The target is an autophagy-related protein from Paramecium.

Target sequence: MQTSLTYSLGLKNDSNYQFLTKHTLAKRKELSDKYNNGQQVAVICEPHRLYRQAWAGAGPQLPTLVCVFSKKDPVSSIFQTLKAKLKINQETTLYLLCNNYILQYEQSIGQVYDKYKNHDDGLLYIKYSSQETFGN

Starting binder sequence: SKEEEELDKKAQIIANIFLTKKYYQLIPVYFSLIQEQYEDGKVTKKQIRLYKKIIRLLLKKIKSKRIRKVLKKVLKILNQ

All structures and substitution effects described here were predicted by computer, not measured.

## Variant 1: D40E

Substituting D40E in the binder's second helix left predicted binding essentially unchanged. D40 formed a salt bridge with target R49, and E40 did the same. Glutamate carries the same negative charge on a slightly longer side chain, and the flexible arginine could evidently accommodate either. The starting design remained the running best.

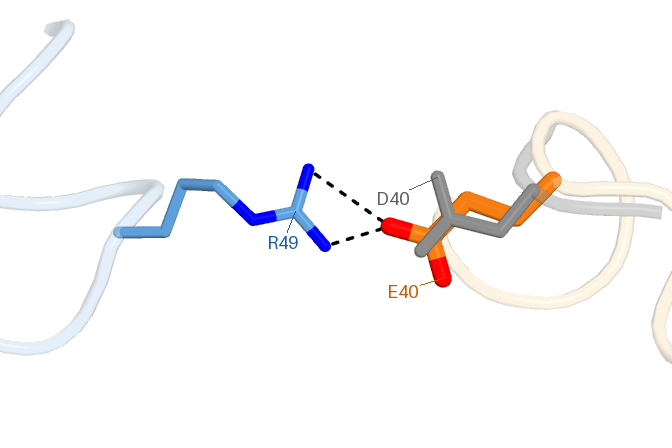
D40E is shown beside target R49, with the old side chain in gray, the new one in orange and target residues in blue. Dashes in these pictures mark polar contacts in a single prediction; only those that persist from model to model count as bonds in the text.

## Variant 2: L33A and Y51F

With L33A and Y51F together, predicted binding was much weaker. Binder L33, in helix 2, had rested against target L97. Binder Y51, in helix 3, had packed against target L9 and hydrogen-bonded to its backbone. Alanine removes most of leucine's nonpolar surface, while phenylalanine keeps tyrosine's ring but lacks its hydroxyl. Either loss could have mattered, but the variant had no reliable placement on the target, and both substitutions were discarded.

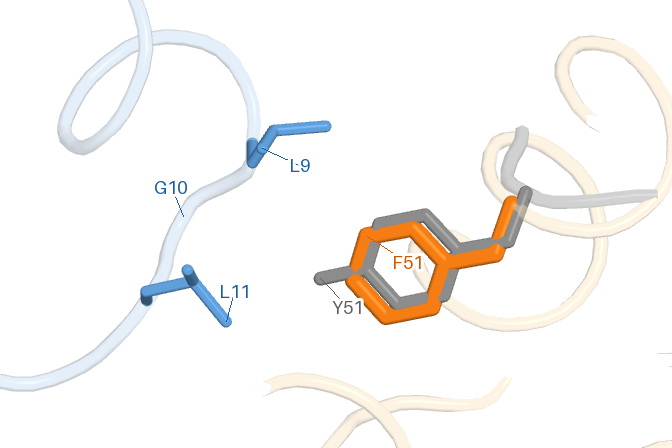
Y51F is shown with target L9, G10 and L11.

## Variant 3: V29A and L33I

The helix 2 pair V29A and L33I also gave far weaker predicted binding. Binder V29 had sat against target Y95, I102 and F134, a hydrophobic group that alanine would fill less well. Isoleucine is as large as leucine but branches closer to the backbone, so it might have fitted differently against target L97. No dependable complex emerged to distinguish these explanations, and the starting design was kept.

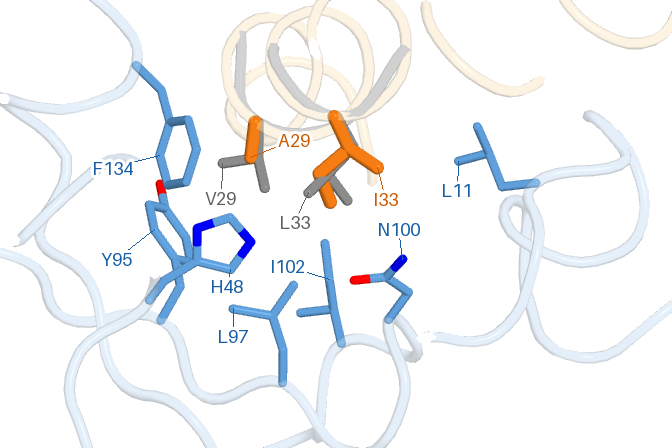
V29A and L33I are overlaid on the earlier pose, near target L11, Y95, L97, I102 and F134.

## Variant 4: F18H

F18H, in helix 1, weakened predicted binding sharply. The binder's phenylalanine had lain against L5 and L9, both on a helix of the target. Histidine is also aromatic, but it is smaller and more polar, and leucines offer its nitrogens no side-chain hydrogen bonds. The variant could not be positioned with confidence and was dropped. Because this substitution was made alone, it suggested that position 18 needed a hydrophobic side chain and that a ring was not enough.

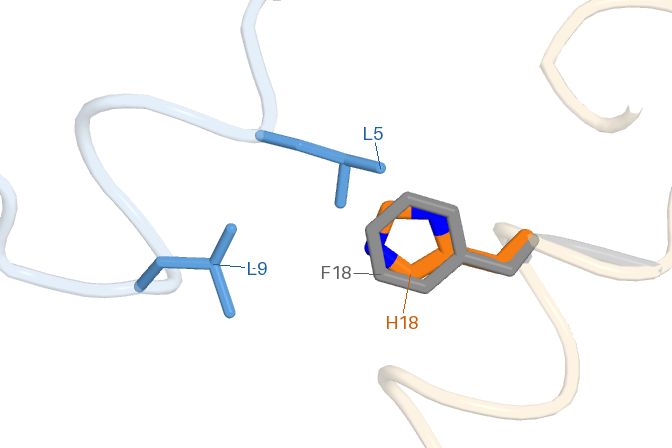
F18H is overlaid on the earlier pose beside target L5 and L9.

## Variant 5: I17K and E36D

Combining I17K with E36D made predicted binding much weaker. In helix 1, binder I17 had contacted target M1 and L5. In helix 2, binder E36 had packed against target R49 and L50 and formed a salt bridge with R49.

The variant adopted a different pose, in which K17 hydrogen-bonded to the backbone of target Q53 and touched A54, while D36 had no consistent partner. A charge beside nonpolar residues, a shorter side chain at position 36, or both may have disfavored the original arrangement. Neither substitution was retained.

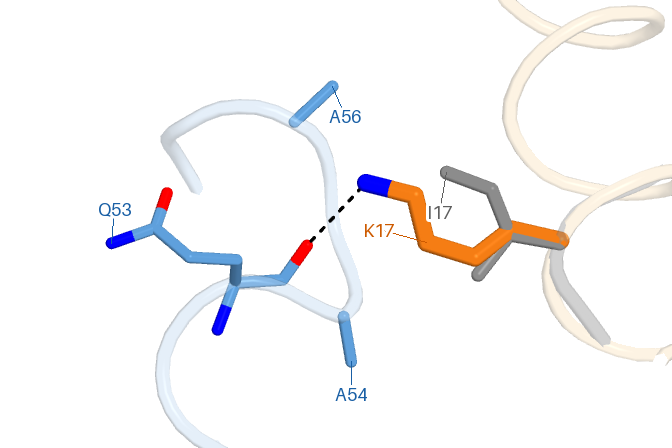
I17K is shown near target Q53, A54 and A56, with the old binder overlaid on the new pose.

## Variant 6: E36H and D40H

Predicted binding was weaker when E36H and D40H were introduced together. Both acidic residues of the binder had formed salt bridges with target R49. Afterward, H36 only grazed R49 and no longer packed against L50, and H40 made no lasting contact. Histidine cannot supply a negative charge, so the decline plausibly reflected the combined loss of packing and charge pairing at this patch.

Elsewhere, binder K22 gained packing with target Q104 and a salt bridge with E106, and binder Q25 gained a backbone hydrogen bond to target Y95. These did not compensate, and the running best stayed the same.

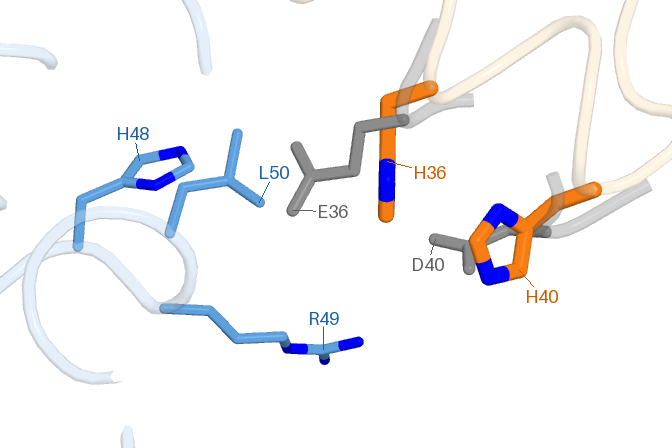
E36H and D40H are shown with target H48, R49 and L50.

## Variant 7: R66K

R66K, in helix 4, made little difference to predicted binding. The binder's arginine had only brushed target Q131, F134 and G135, and the lysine brushed just Q131. The substitution preserved the positive charge at a position that seemed to contribute little. It was not carried forward.

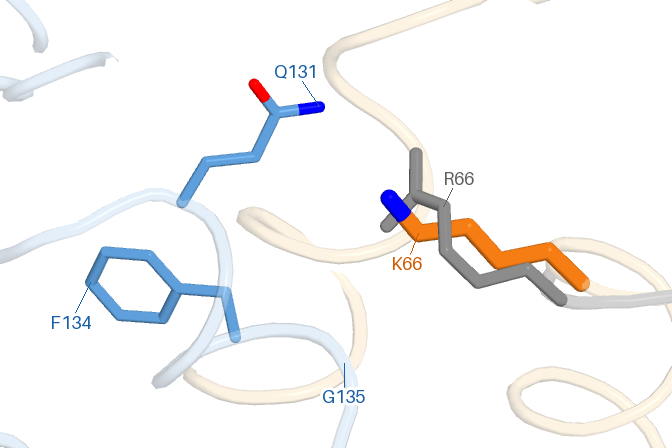
R66K is shown near target Q131, F134 and G135.

## Variant 8: I17L and E36D

Pairing I17L with E36D produced much weaker predicted binding, with no trustworthy pose. Leucine preserved the hydrophobic character that binder I17 had presented to target M1 and L5, though with a different shape. Aspartate preserved the charge of binder E36 but shortened its reach toward target R49 and L50. Since variant 5 also contained E36D, suspicion fell on that substitution, but it was never tested alone and position 17 changed both times. The starting design remained the running best.

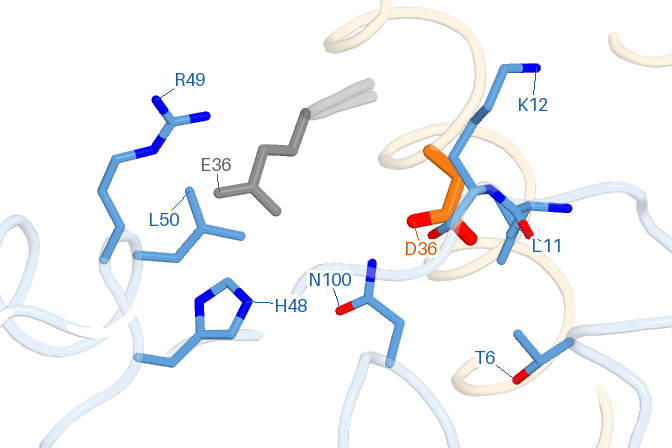
E36D is overlaid on the earlier pose, with target residues including H48, R49 and L50.

## Variant 9: R66Q

Predicted binding held about level with R66Q. The glutamine lost the faint contacts of binder R66 with target Q131, F134 and G135, while binder K42 came to rest against target K12. Together with variant 7, this suggested that neither arginine's shape nor its charge was important at position 66. The running best did not change.

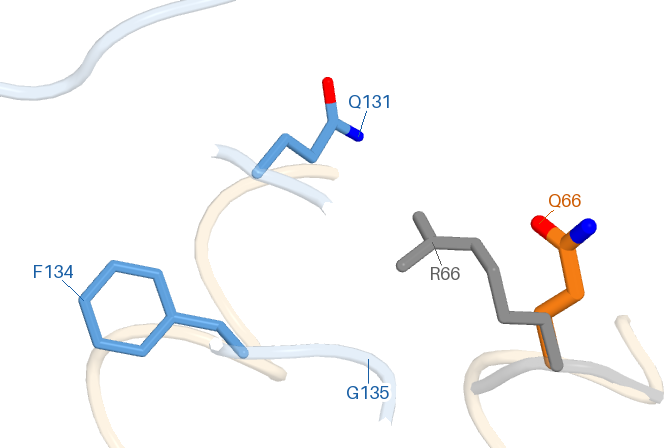
R66Q is shown near target Q131, F134 and G135.

## Variant 10: K42R and V70M

K42R and V70M together brought no appreciable change in predicted binding. In a binder loop, K42 had lightly touched target K12, and R42 made a backbone hydrogen bond to it. In helix 4, M70 lay against target G135 as V70 had. Binder S32 also gained a hydrogen bond to the backbone of G135, and binder L33 gained contact with target N100. Added contacts thus did not guarantee a better prediction, and the pair was set aside.

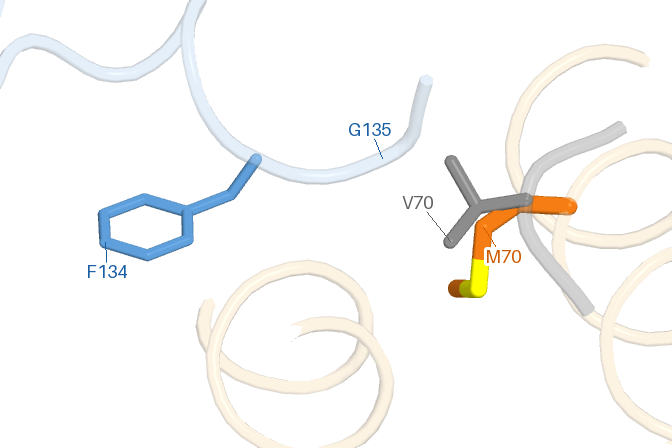
V70M is shown with target F134 and G135.

## Variant 11: E36L

E36L on its own made predicted binding stronger. Binder L36 gave up glutamate's salt bridge with target R49 but still packed against R49 and L50. Binder S32 gained a hydrogen bond to the backbone of target G135, although that bond had brought no evident benefit in variant 10.

The likely explanation was that position 36 benefited more from nonpolar packing than from charge. Leucine suits both another leucine and the hydrocarbon stem of an arginine, and binder D40 was still available to pair with R49. This reading also fitted the earlier variants, in which aspartate and histidine had not been seen to maintain that packing. The E36L design became the running best.

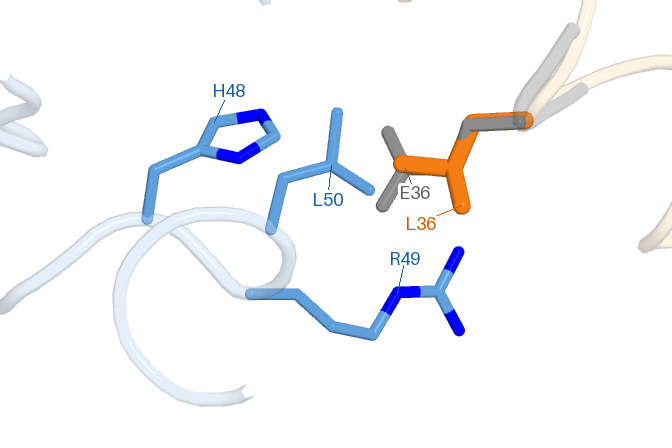
E36L is shown with target H48, R49 and L50.

## Variant 12: Y23W and I54R

Adding Y23W and I54R to the new running best left predicted binding far weaker. Binder Y23, in a loop, had packed against target L5, and binder I54, in helix 3, had only skimmed target L9. Tryptophan may have been too bulky, or arginine may have disturbed a nonpolar region or the binder's own fold. Without a credible pose the cause remained open, and both were rejected.

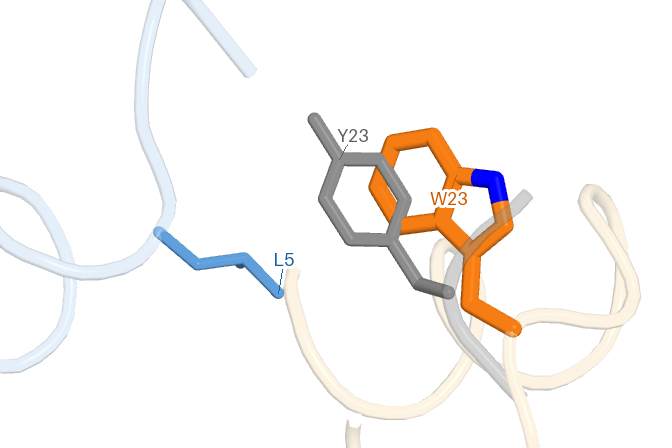
Y23W is overlaid on the earlier pose beside target L5.

## Variant 13: F31M and V70N

With F31M and V70N, predicted binding was stronger than for the E36L design. Binder position 31, in helix 2, had no persistent target contact before or after, and N70 packed against target G135 just as V70 had. Binder K73 gained packing with target N136, while binder F18 lost contact with target L9 and binder I34 with target L11.

Asparagine may have suited the polar end of the target chain, or methionine may have adjusted the binder's internal packing. The contacts did not clearly explain the gain, and neither substitution could be credited alone. Both joined E36L in the running best.

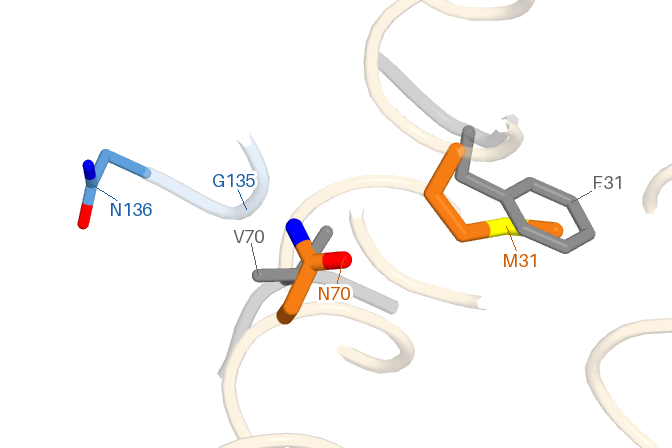
V70N and F31M are shown with target G135 and N136.

## Variant 14: Q25Y and P28H

Q25Y and P28H, both in helix 2, greatly weakened predicted binding. Binder Q25 had been in marginal contact with target Y95, whereas binder P28 had packed against target F134. Proline presents a compact nonpolar ring that suits an aromatic face, and it also restricts the backbone. Histidine would have changed both properties, and tyrosine added bulk nearby. The placement of this variant was uncertain, and the running best was kept.

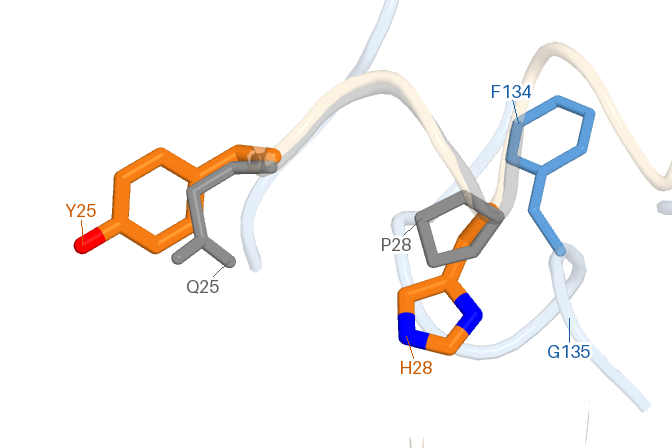
P28H and Q25Y are overlaid on the earlier pose with target F134 and G135.

## Variant 15: I14M and K22F

Predicted binding fell steeply with I14M and K22F. Binder I14, in helix 1, had fitted against target S8 and L9, and binder K22, in a loop, had just reached target Q104. Methionine replaced a branched side chain with a more flexible one, and phenylalanine put a hydrophobic ring near a polar residue. No reliable pose showed which mattered, and neither was adopted.

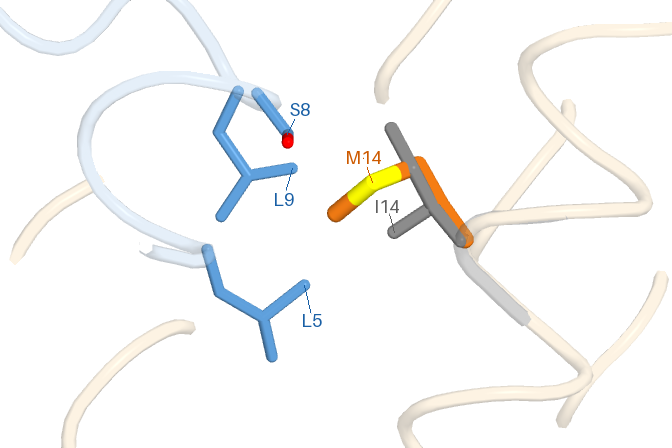
I14M is overlaid on the earlier pose with target L5, S8 and L9.

## Variant 16: P28F and L33I

The combination of P28F and L33I was predicted to bind much more weakly and yielded no convincing complex. In the running best, binder P28 met target F134, and binder L33 lay among target L11, L97 and N100. Both replacements were hydrophobic, which suggested that size or shape mattered here. Each position had also been changed in earlier variants that fared poorly, so the effect could not be assigned to one. Both substitutions were discarded.

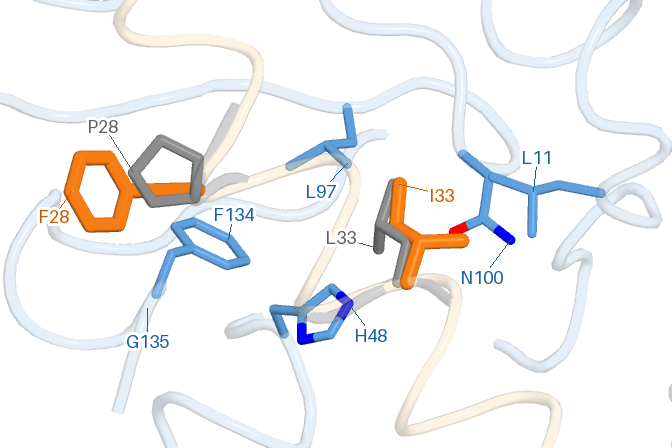
P28F and L33I are overlaid on the earlier pose near target L11, L97, N100 and F134.

## Variant 17: P28T and K73M

P28T with K73M gave much weaker predicted binding, again without a dependable pose. Threonine removed the proline ring that had faced target F134. Methionine removed the amino group of binder K73, a helix 4 residue that had packed against target N136 and hydrogen-bonded to its backbone. Every replacement of P28 had now accompanied a large decline, consistent with a preference for proline, though always alongside another substitution. The running best was unchanged.

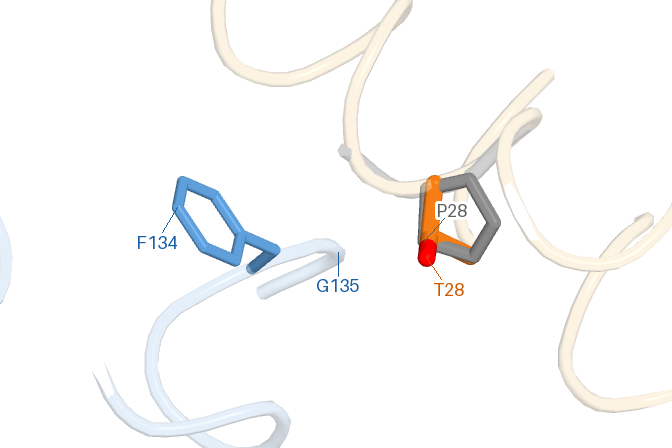
P28T is overlaid on the earlier pose with target F134 and G135.

## What the predictions favored

The best design overall was variant 13, carrying F31M, E36L and V70N. Its interface was modelled with confidence, and its predicted binding was much stronger than that of the starting design.

Final binder sequence: SKEEEELDKKAQIIANIFLTKKYYQLIPVYMSLIQLQYEDGKVTKKQIRLYKKIIRLLLKKIKSKRIRKNLKKVLKILNQ

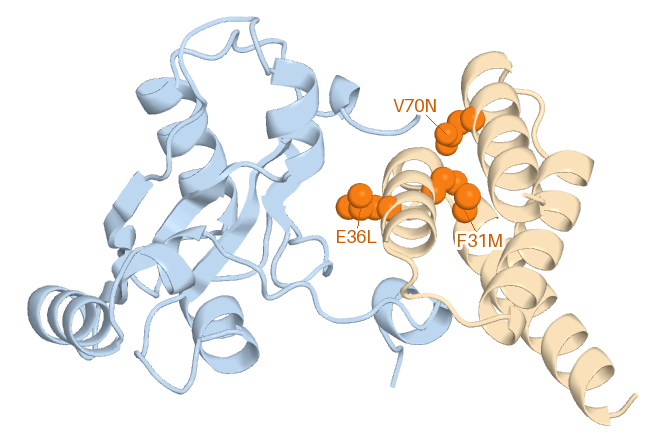
The final complex is shown with the target in pale blue, the binder in pale orange and the side chains that differ from the start as orange spheres.

The predictions favored closely fitting hydrophobic side chains across most of the interface. Binder I14, I17, F18, Y23, Y30, I34 and Y51 covered target L5 and L9. Binder L26, P28 and V29 met the surface formed by target Y95, I102 and F134, and binder L33 lay against target L11, L97 and N100. Beside target L50, leucine was preferred to glutamate at binder position 36, while either aspartate or glutamate at position 40 could pair with target R49.

Polar groups mostly engaged the target's backbone. Binder K10, Q37, Q47 and Y51 hydrogen-bonded along the stretch from target S8 to K12, and binder S32, R66 and K73 did so from target F134 to N136. Position 66 had nevertheless tolerated lysine and glutamine in the starting design, and methionine at 31 and asparagine at 70 were favored only as a pair.

The clearest substitution to avoid was polar histidine in place of F18. Evidence from paired substitutions also argued against replacing P28, shrinking V29, shrinking or reshaping L33, and placing aspartate or histidine at position 36. Overall, the predictions favored preserving the shape of the hydrophobic contacts, with a nonpolar side chain at position 36 and an acidic one at position 40.